# Fitting a helical minibinder to BioD

The starting design is a 70-residue minibinder that lays its second and third helices, and the loop between them, against bacterial ATP-dependent dethiobiotin synthetase BioD, an enzyme of biotin synthesis.

Target sequence: MLALRVMVAGIGTDVGKTVVSAVLTTALQGDYWKPIQCGSEELSDSNAMKQLLDPSKHCIHTPSYSLPMPCSPHQAARFANVRIDPCAIQPPVTDRPLIIEGVGGICVPLDEEVLTLDLFQGWNCIWVVVSKNYLGSINHTLLTIDVLKNRSIPLLGLVFNGEANKEAESVILKMTNLPMLGRMLLERKINFNTIQRYAEQWSPQMTRLIH

Starting design: MTVEEMEAEVERLERELAEAIRRDGDGDSPEARALRRELTRARFKLRWARNYGAYPDTAEEYLRAYRESR

Folding the sequences together gives this model.
Amino acid sequence: MLALRVMVAGIGTDVGKTVVSAVLTTALQGDYWKPIQCGSEELSDSNAMKQLLDPSKHCIHTPSYSLPMPCSPHQAARFANVRIDPCAIQPPVTDRPLIIEGVGGICVPLDEEVLTLDLFQGWNCIWVVVSKNYLGSINHTLLTIDVLKNRSIPLLGLVFNGEANKEAESVILKMTNLPMLGRMLLERKINFNTIQRYAEQWSPQMTRLIH
Amino acid sequence: MTVEEMEAEVERLERELAEAIRRDGDGDSPEARALRRELTRARFKLRWARNYGAYPDTAEEYLRAYRESR
């Protein structure tokens, strides 16, 4: 039996992939994994996840690489004098759904020849794209979706994060012909209770789409 | 795409890369670099397809395979 794997990709950096990953991990009763962590471990996405998830119900799997410099994996590896071996980066084994958080956008170099997209595509995942509303985000969302579609990557749908913009969201959904899986509203605090509330809201649609 | 089709694709790309390297002498031409990226992607797909069966191209194909494996 194949375990469900969900790749959480973003239209760029800081679009809310971590928060969306926490909601999906909770809603799907799964585990979480960020394959490559760049930046300080104290501010890492895996550390943030410890505050957002119930640790008795979800495993937060260790990244394959933790690189101290907060930049693209290629650059961070160079600064750390580390050669990343793409073949050594493999999803952890779990019987639960695995939510995999991507790194930055989708066209992020792992080295001079390989994008993270090239590696992630090989893991046989279904993909979710996180879009955040900002000036130019429609273009970035459509470019992201176009690249993924041209690679025949299985796309489950879109999640919108941040300040609402119904006009932008409507045109994106219409032009991509993808379902909206959920929306994160602008929240003053994002904590465990926030994640639980959104997971309850998203679970019925996730169940219908997956099962 | 079947595992056999993926194996054939990898073999095709390996031949094309070898030819590109012979033509440019050092293997660092734009053509050789592009073929290397394609070959790397094809090898990753093949590796995981051998572990998980067919590699789905759409969400519906993915979910069908998942449901049938339950």

Helix 2 runs from the target's Glu113, past Pro86 and Leu119, toward Arg5. Helix 3 covers the target's Leu4, Ile126 and Ile210 and reaches both ends of that chain. All structures and outcomes here come from computation, not measurement. Each variant is made from the working design, the best so far, and compared with it.

## 1. What does R41I/F44G do?

Predicted binding is much stronger, and both edits enter the working design. The binder's Arg41 sits near the target's Arg151, another positive charge, whereas Ile41 rests against target Asp118 and Gln121. Gly44 gives up the phenylalanine's contacts with target Pro86, Cys87 and Leu119. Relief of charge repulsion is a plausible cause, though the edits' effects cannot be separated.

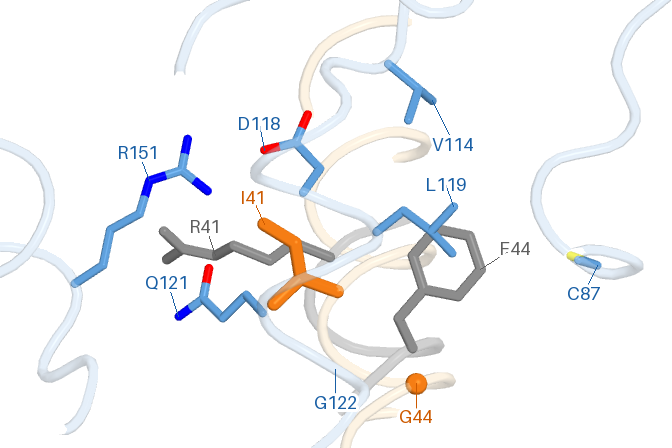
R41I/F44G, with old side chains in gray, new ones in orange, and target residues including Asp118, Leu119 and Arg151 in blue. Only one of the repeated predictions is pictured each time, with dashes for its possible hydrogen bonds; the discussion ignores those that don't recur across predictions.

## 2. How does T58S/Y62F fare?

The pair is predicted to be neutral and is not kept. Phe62 loses the tyrosine's hydrogen bond to the backbone of target Arg5, but still lies against Leu4, Asn124, Cys125 and Ile126 and adds Pro154. Binder position 58 stays peripheral. The ring may matter more than its hydroxyl.

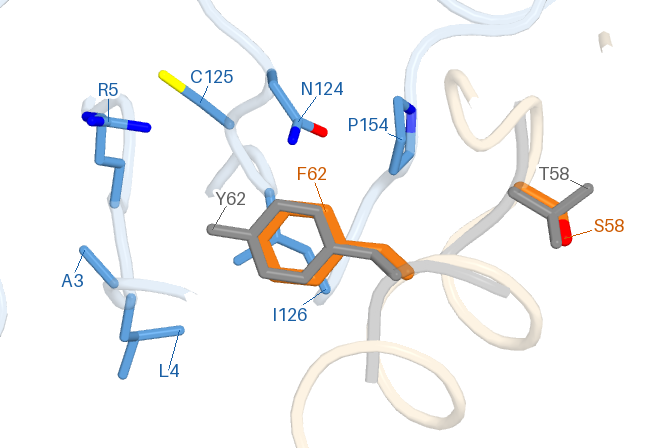
T58S/Y62F with target Leu4, Arg5, Ile126 and Pro154.

## 3. What comes of T40V/G44L?

Predicted binding is about the same, so the working design stands. Where the old residues only graze the target, Val40 meets its Pro86, and Leu44 its Leu119 and Gly122. Added hydrophobic contact does not automatically bring a gain.

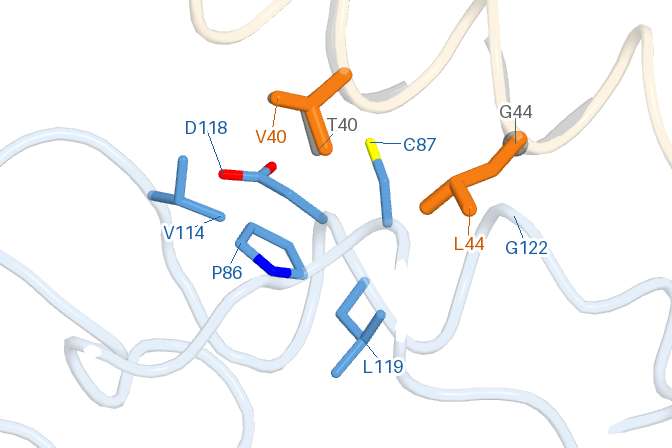
T40V/G44L with target Pro86, Val114, Leu119 and Gly122.

## 4. What happens with A59I/L63E?

This variant is predicted to be strongly deleterious and is dropped. In the working design, Ala59 and Leu63 both touch target Ile126, and Leu63 also reaches Ile210. The variant cannot be placed reliably, so its contacts are unknown. Isoleucine may crowd the site, or glutamate may pay a price for shedding water against a nonpolar surface.

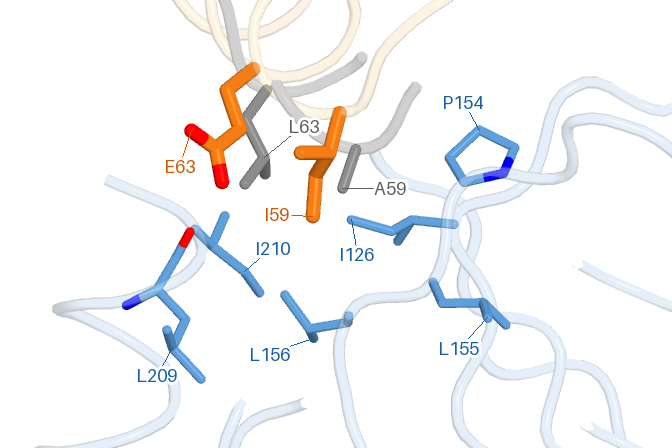
A59I/L63E with target Ile126, Leu209 and Ile210.

## 5. Does W48S/D57T make a difference?

Predicted binding is stronger, and both edits are carried forward. The bulky Trp48 leans on target Arg5, Trp123 and Asn124, while Ser48 hydrogen-bonds to Asn124. Thr57 settles against target Ser152, which the aspartate only brushes. Either change could outweigh the packing that the binder's Tyr55 and Pro56 lose with Asn124.

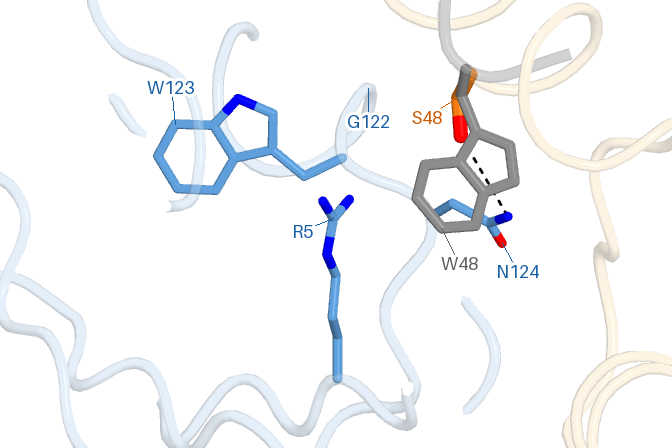
W48S with target Arg5, Trp123 and Asn124.

## 6. What is the effect of R33N/R37Y?

Predicted binding is much weaker, and the edits are discarded. Asn33 still touches target Glu113, but Tyr37 gives up the arginine's salt bridge to target Asp118 and its contact with Leu115. The binder's Arg36 also loses its bridge to Glu113. This acidic stretch appears to favor positive partners.

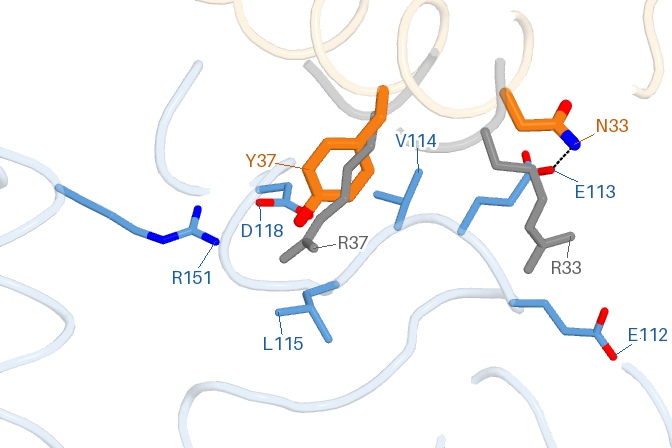
R33N/R37Y with target Glu113, Leu115, Asp118 and Arg151.

## 7. How does G44P/R67E compare?

It is predicted to be deleterious and is set aside. Arg67 hydrogen-bonds to the backbone of target Leu209 and Ile210, whereas Glu67, a poor partner for backbone carbonyls, finds no lasting contact. Pro44 touches target Gly122 but may strain the binder's helix, so either edit could be responsible.

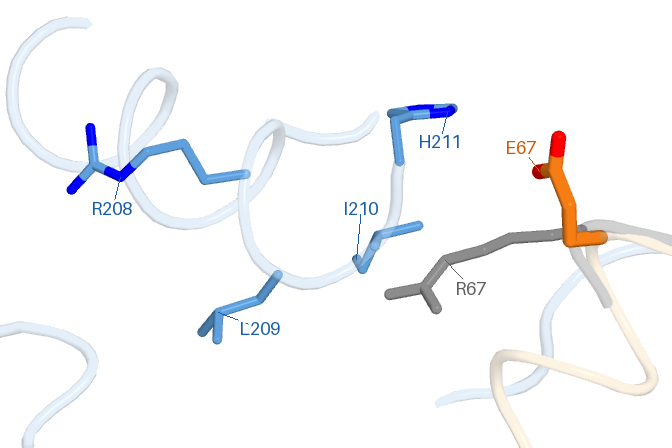
R67E with target Leu209, Ile210 and His211.

## 8. What does S48N/Y52F bring?

The result is weaker predicted binding, and neither edit stays. Asn48 contacts target Gly122, Trp123 and Asn124 without the serine's hydrogen bond. Phe52, lacking a hydroxyl, loses the tyrosine's bond to target Arg5. The added packing seems a poor exchange for these polar links.

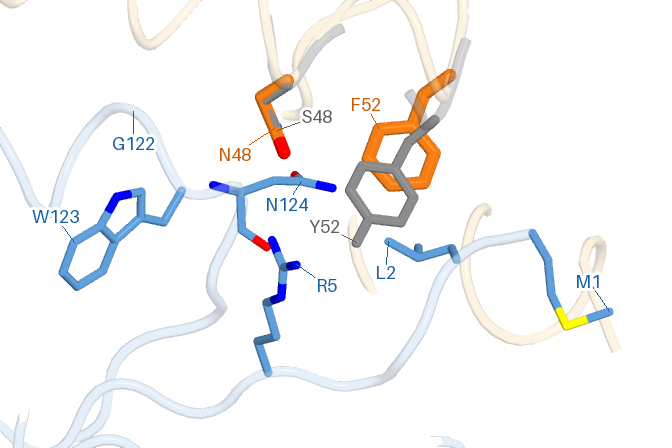
S48N/Y52F with target Leu2, Arg5 and Asn124.

## 9. Where does R36N/Y62Q lead?

It leads to much weaker predicted binding, leaving the working design unchanged. Asn36 replaces a salt bridge to target Glu113 with a hydrogen bond. Gln62 still reaches target Asn124 and Ile126 but loses Leu4, Cys125 and the bond to Arg5. Since phenylalanine is tolerated here, the missing ring is a likely cost, perhaps alongside the missing charge.

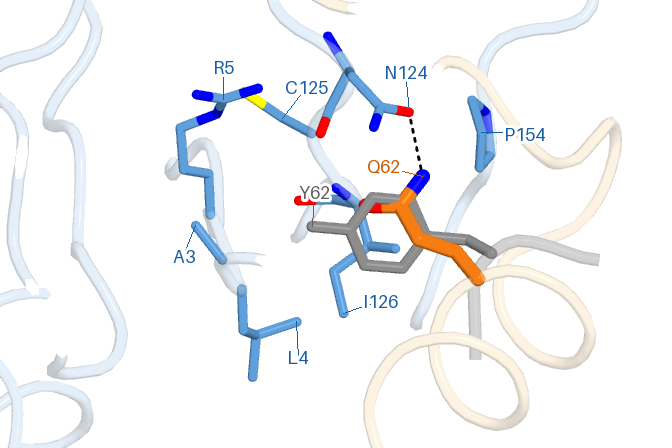
Y62Q with target Leu4, Asn124, Cys125 and Ile126.

## 10. What about Y62E/R67G?

The pair is predicted to be highly deleterious and is rejected. No dependable bound arrangement emerges. The edits remove both the ring that covers target Leu4 and Ile126 and the arginine that bonds to Leu209 and Ile210, which may leave helix 3 poorly anchored.

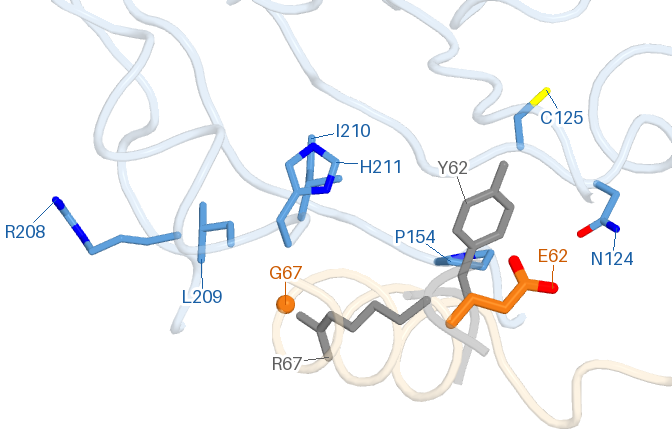
Y62E/R67G laid onto the working design's pose, with target Asn124, Cys125, Leu209 and Ile210.

## 11. How does I41R/Y55S turn out?

Binding is predicted to be far weaker, so the variant is dropped. The restored Arg41 forms a salt bridge with target Asp118 but again sits near Arg151. Ser55 loses the tyrosine's hydrogen bond to the backbone of target Gln121 and makes no stable contact. This fits the earlier suggestion of repulsion, although the smaller loop residue may contribute too.

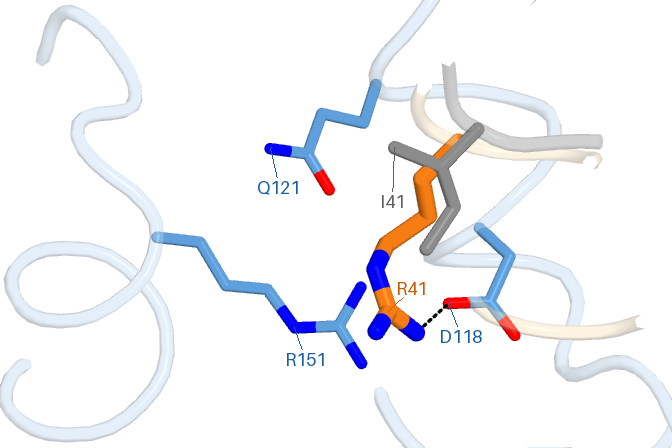
I41R with target Asp118, Gln121 and Arg151.

## 12. What follows from A65V/R70M?

Predicted binding is essentially unchanged, and the edits are not adopted. Binder position 65 only skims target Leu2 with either side chain. Met70 rests on target His211, in place of the arginine's glancing contact with Met1. Both positions appear to lie on a tolerant rim.

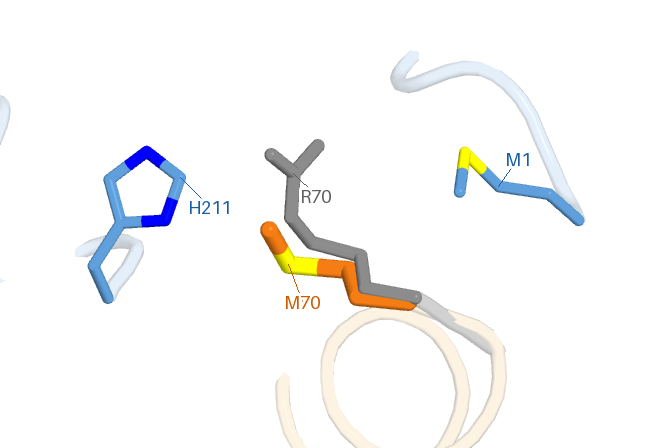
R70M with target Met1 and His211.

## 13. Does R47Q/T57N shift the prediction?

It is predicted to be deleterious, and the working design stays. Gln47 hydrogen-bonds to target Gln90, which the arginine lies against, and Asn57 touches target Ser152 as threonine does. These similar contacts do not explain the decline.

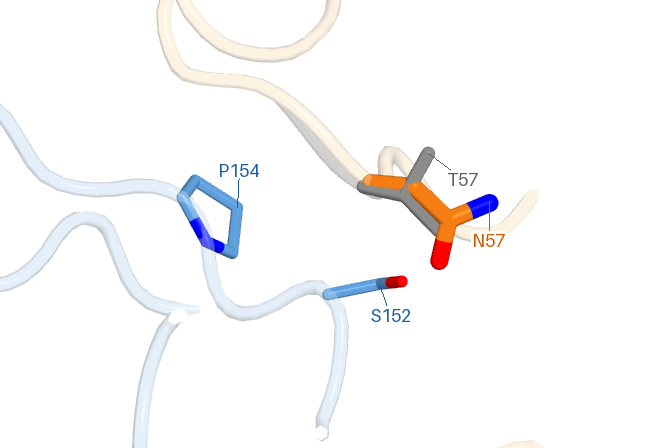
T57N with target Ser152 and Pro154.

## 14. What does R33E/R67S change?

Predicted binding becomes much weaker, and neither edit is kept. Glu33 puts a negative charge beside target Glu113, while Ser67 loses the arginine's bonds to the backbone of target Leu209 and Ile210. Repulsion at one end of the interface may compound a lost anchor at the other.

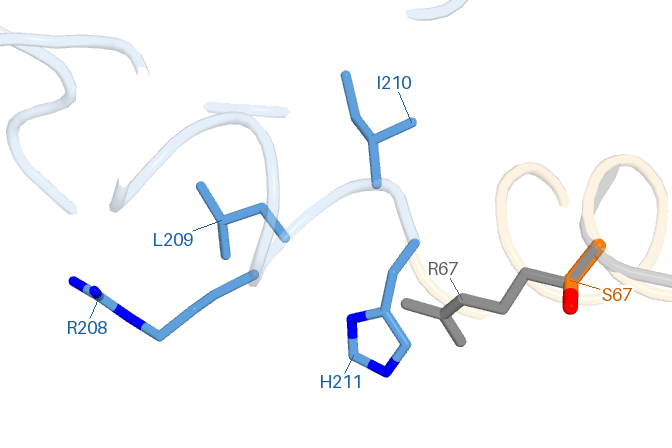
R67S with target Leu209, Ile210 and His211.

## 15. How does R33Q/S48Y perform?

With weaker predicted binding, this variant is left behind. Gln33 still touches target Glu113, and Tyr48 still hydrogen-bonds to target Asn124. However, the binder's Tyr52 loses its bond to target Arg5, and its Tyr62 loses contact with Leu4. The large ring may displace its neighbors, and removing the positive charge at position 33 may also count.

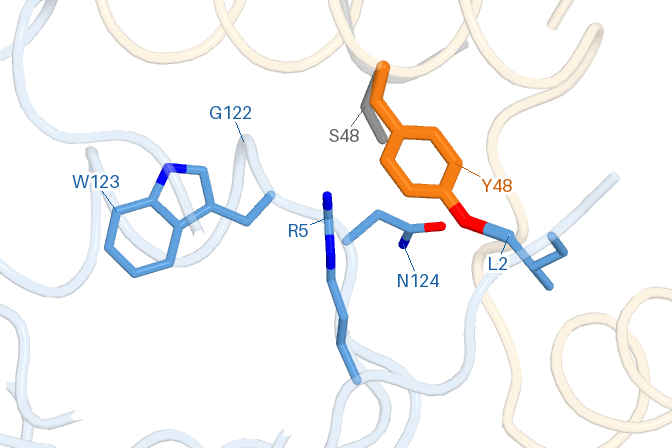
S48Y with target Arg5, Trp123 and Asn124.

## 16. What results from T40F/Y55F?

The pair is predicted to be beneficial, and both edits are kept. Thr40 touches only target Val114, whereas Phe40 spreads across Pro86, Val114, Asp118 and Leu119. Phe55 trades a hydrogen bond to target Gln121 for packing against Gly122 and Asn124. Fuller coverage of the mostly nonpolar patch under position 40 is a plausible reason, but neither edit is tested alone.

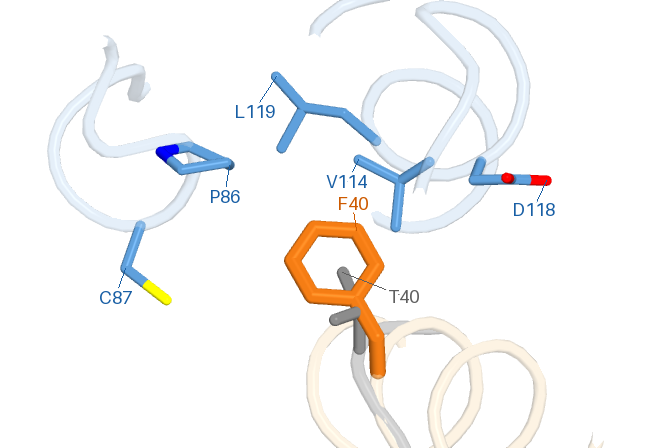
T40F with target Pro86, Val114, Asp118 and Leu119.

## What does BioD want from a binder?

The best design overall is variant 16, carrying T40F/R41I/F44G/W48S/Y55F/D57T. Its predicted binding is much stronger than the starting design's, and its interface is modelled with confidence.

Final design: MTVEEMEAEVERLERELAEAIRRDGDGDSPEARALRRELFIARGKLRSARNYGAFPTTAEEYLRAYRESR

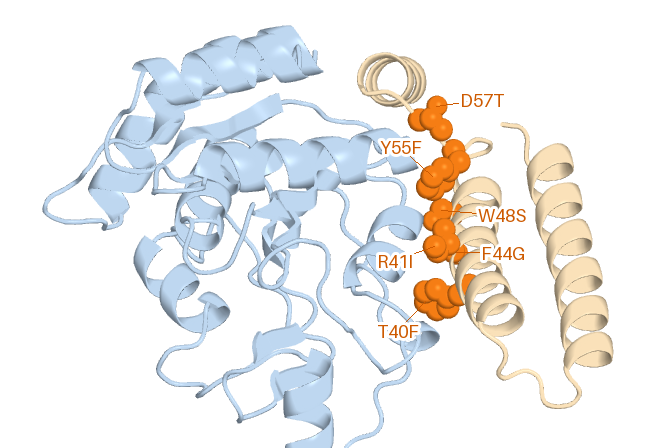
The final complex, with the target in pale blue, the binder in pale orange and side chains that differ from the start as orange spheres.

Because the edits come in pairs, preferences at single positions remain inferences. On helix 2, the predictions favor arginines at 36 and 37, facing target Glu113 and Asp118, followed by an aromatic residue at 40 and an uncharged, hydrophobic one at 41. Further along the binder, they favor a small hydrogen-bonding residue at 48, tyrosine at 52 for target Arg5, a ring at 55 and threonine at 57.

On helix 3, they favor an aromatic ring at 62, with small Ala59 and nonpolar Leu63 over target Ile126, and Arg67 bonding to the backbone of target Leu209 and Ile210. The binder's Tyr66 also covers this surface but is untested. Binder positions 58, 65 and 70 tolerate the substitutions tried.

The predictions argue against acidic residues at binder positions 33, 62, 63 and 67, a positive charge at 41 and bulk at 48. Every variant that replaces Arg33 also has weaker predicted binding, so it seems worth retaining even though it no longer rests on the target in the final model.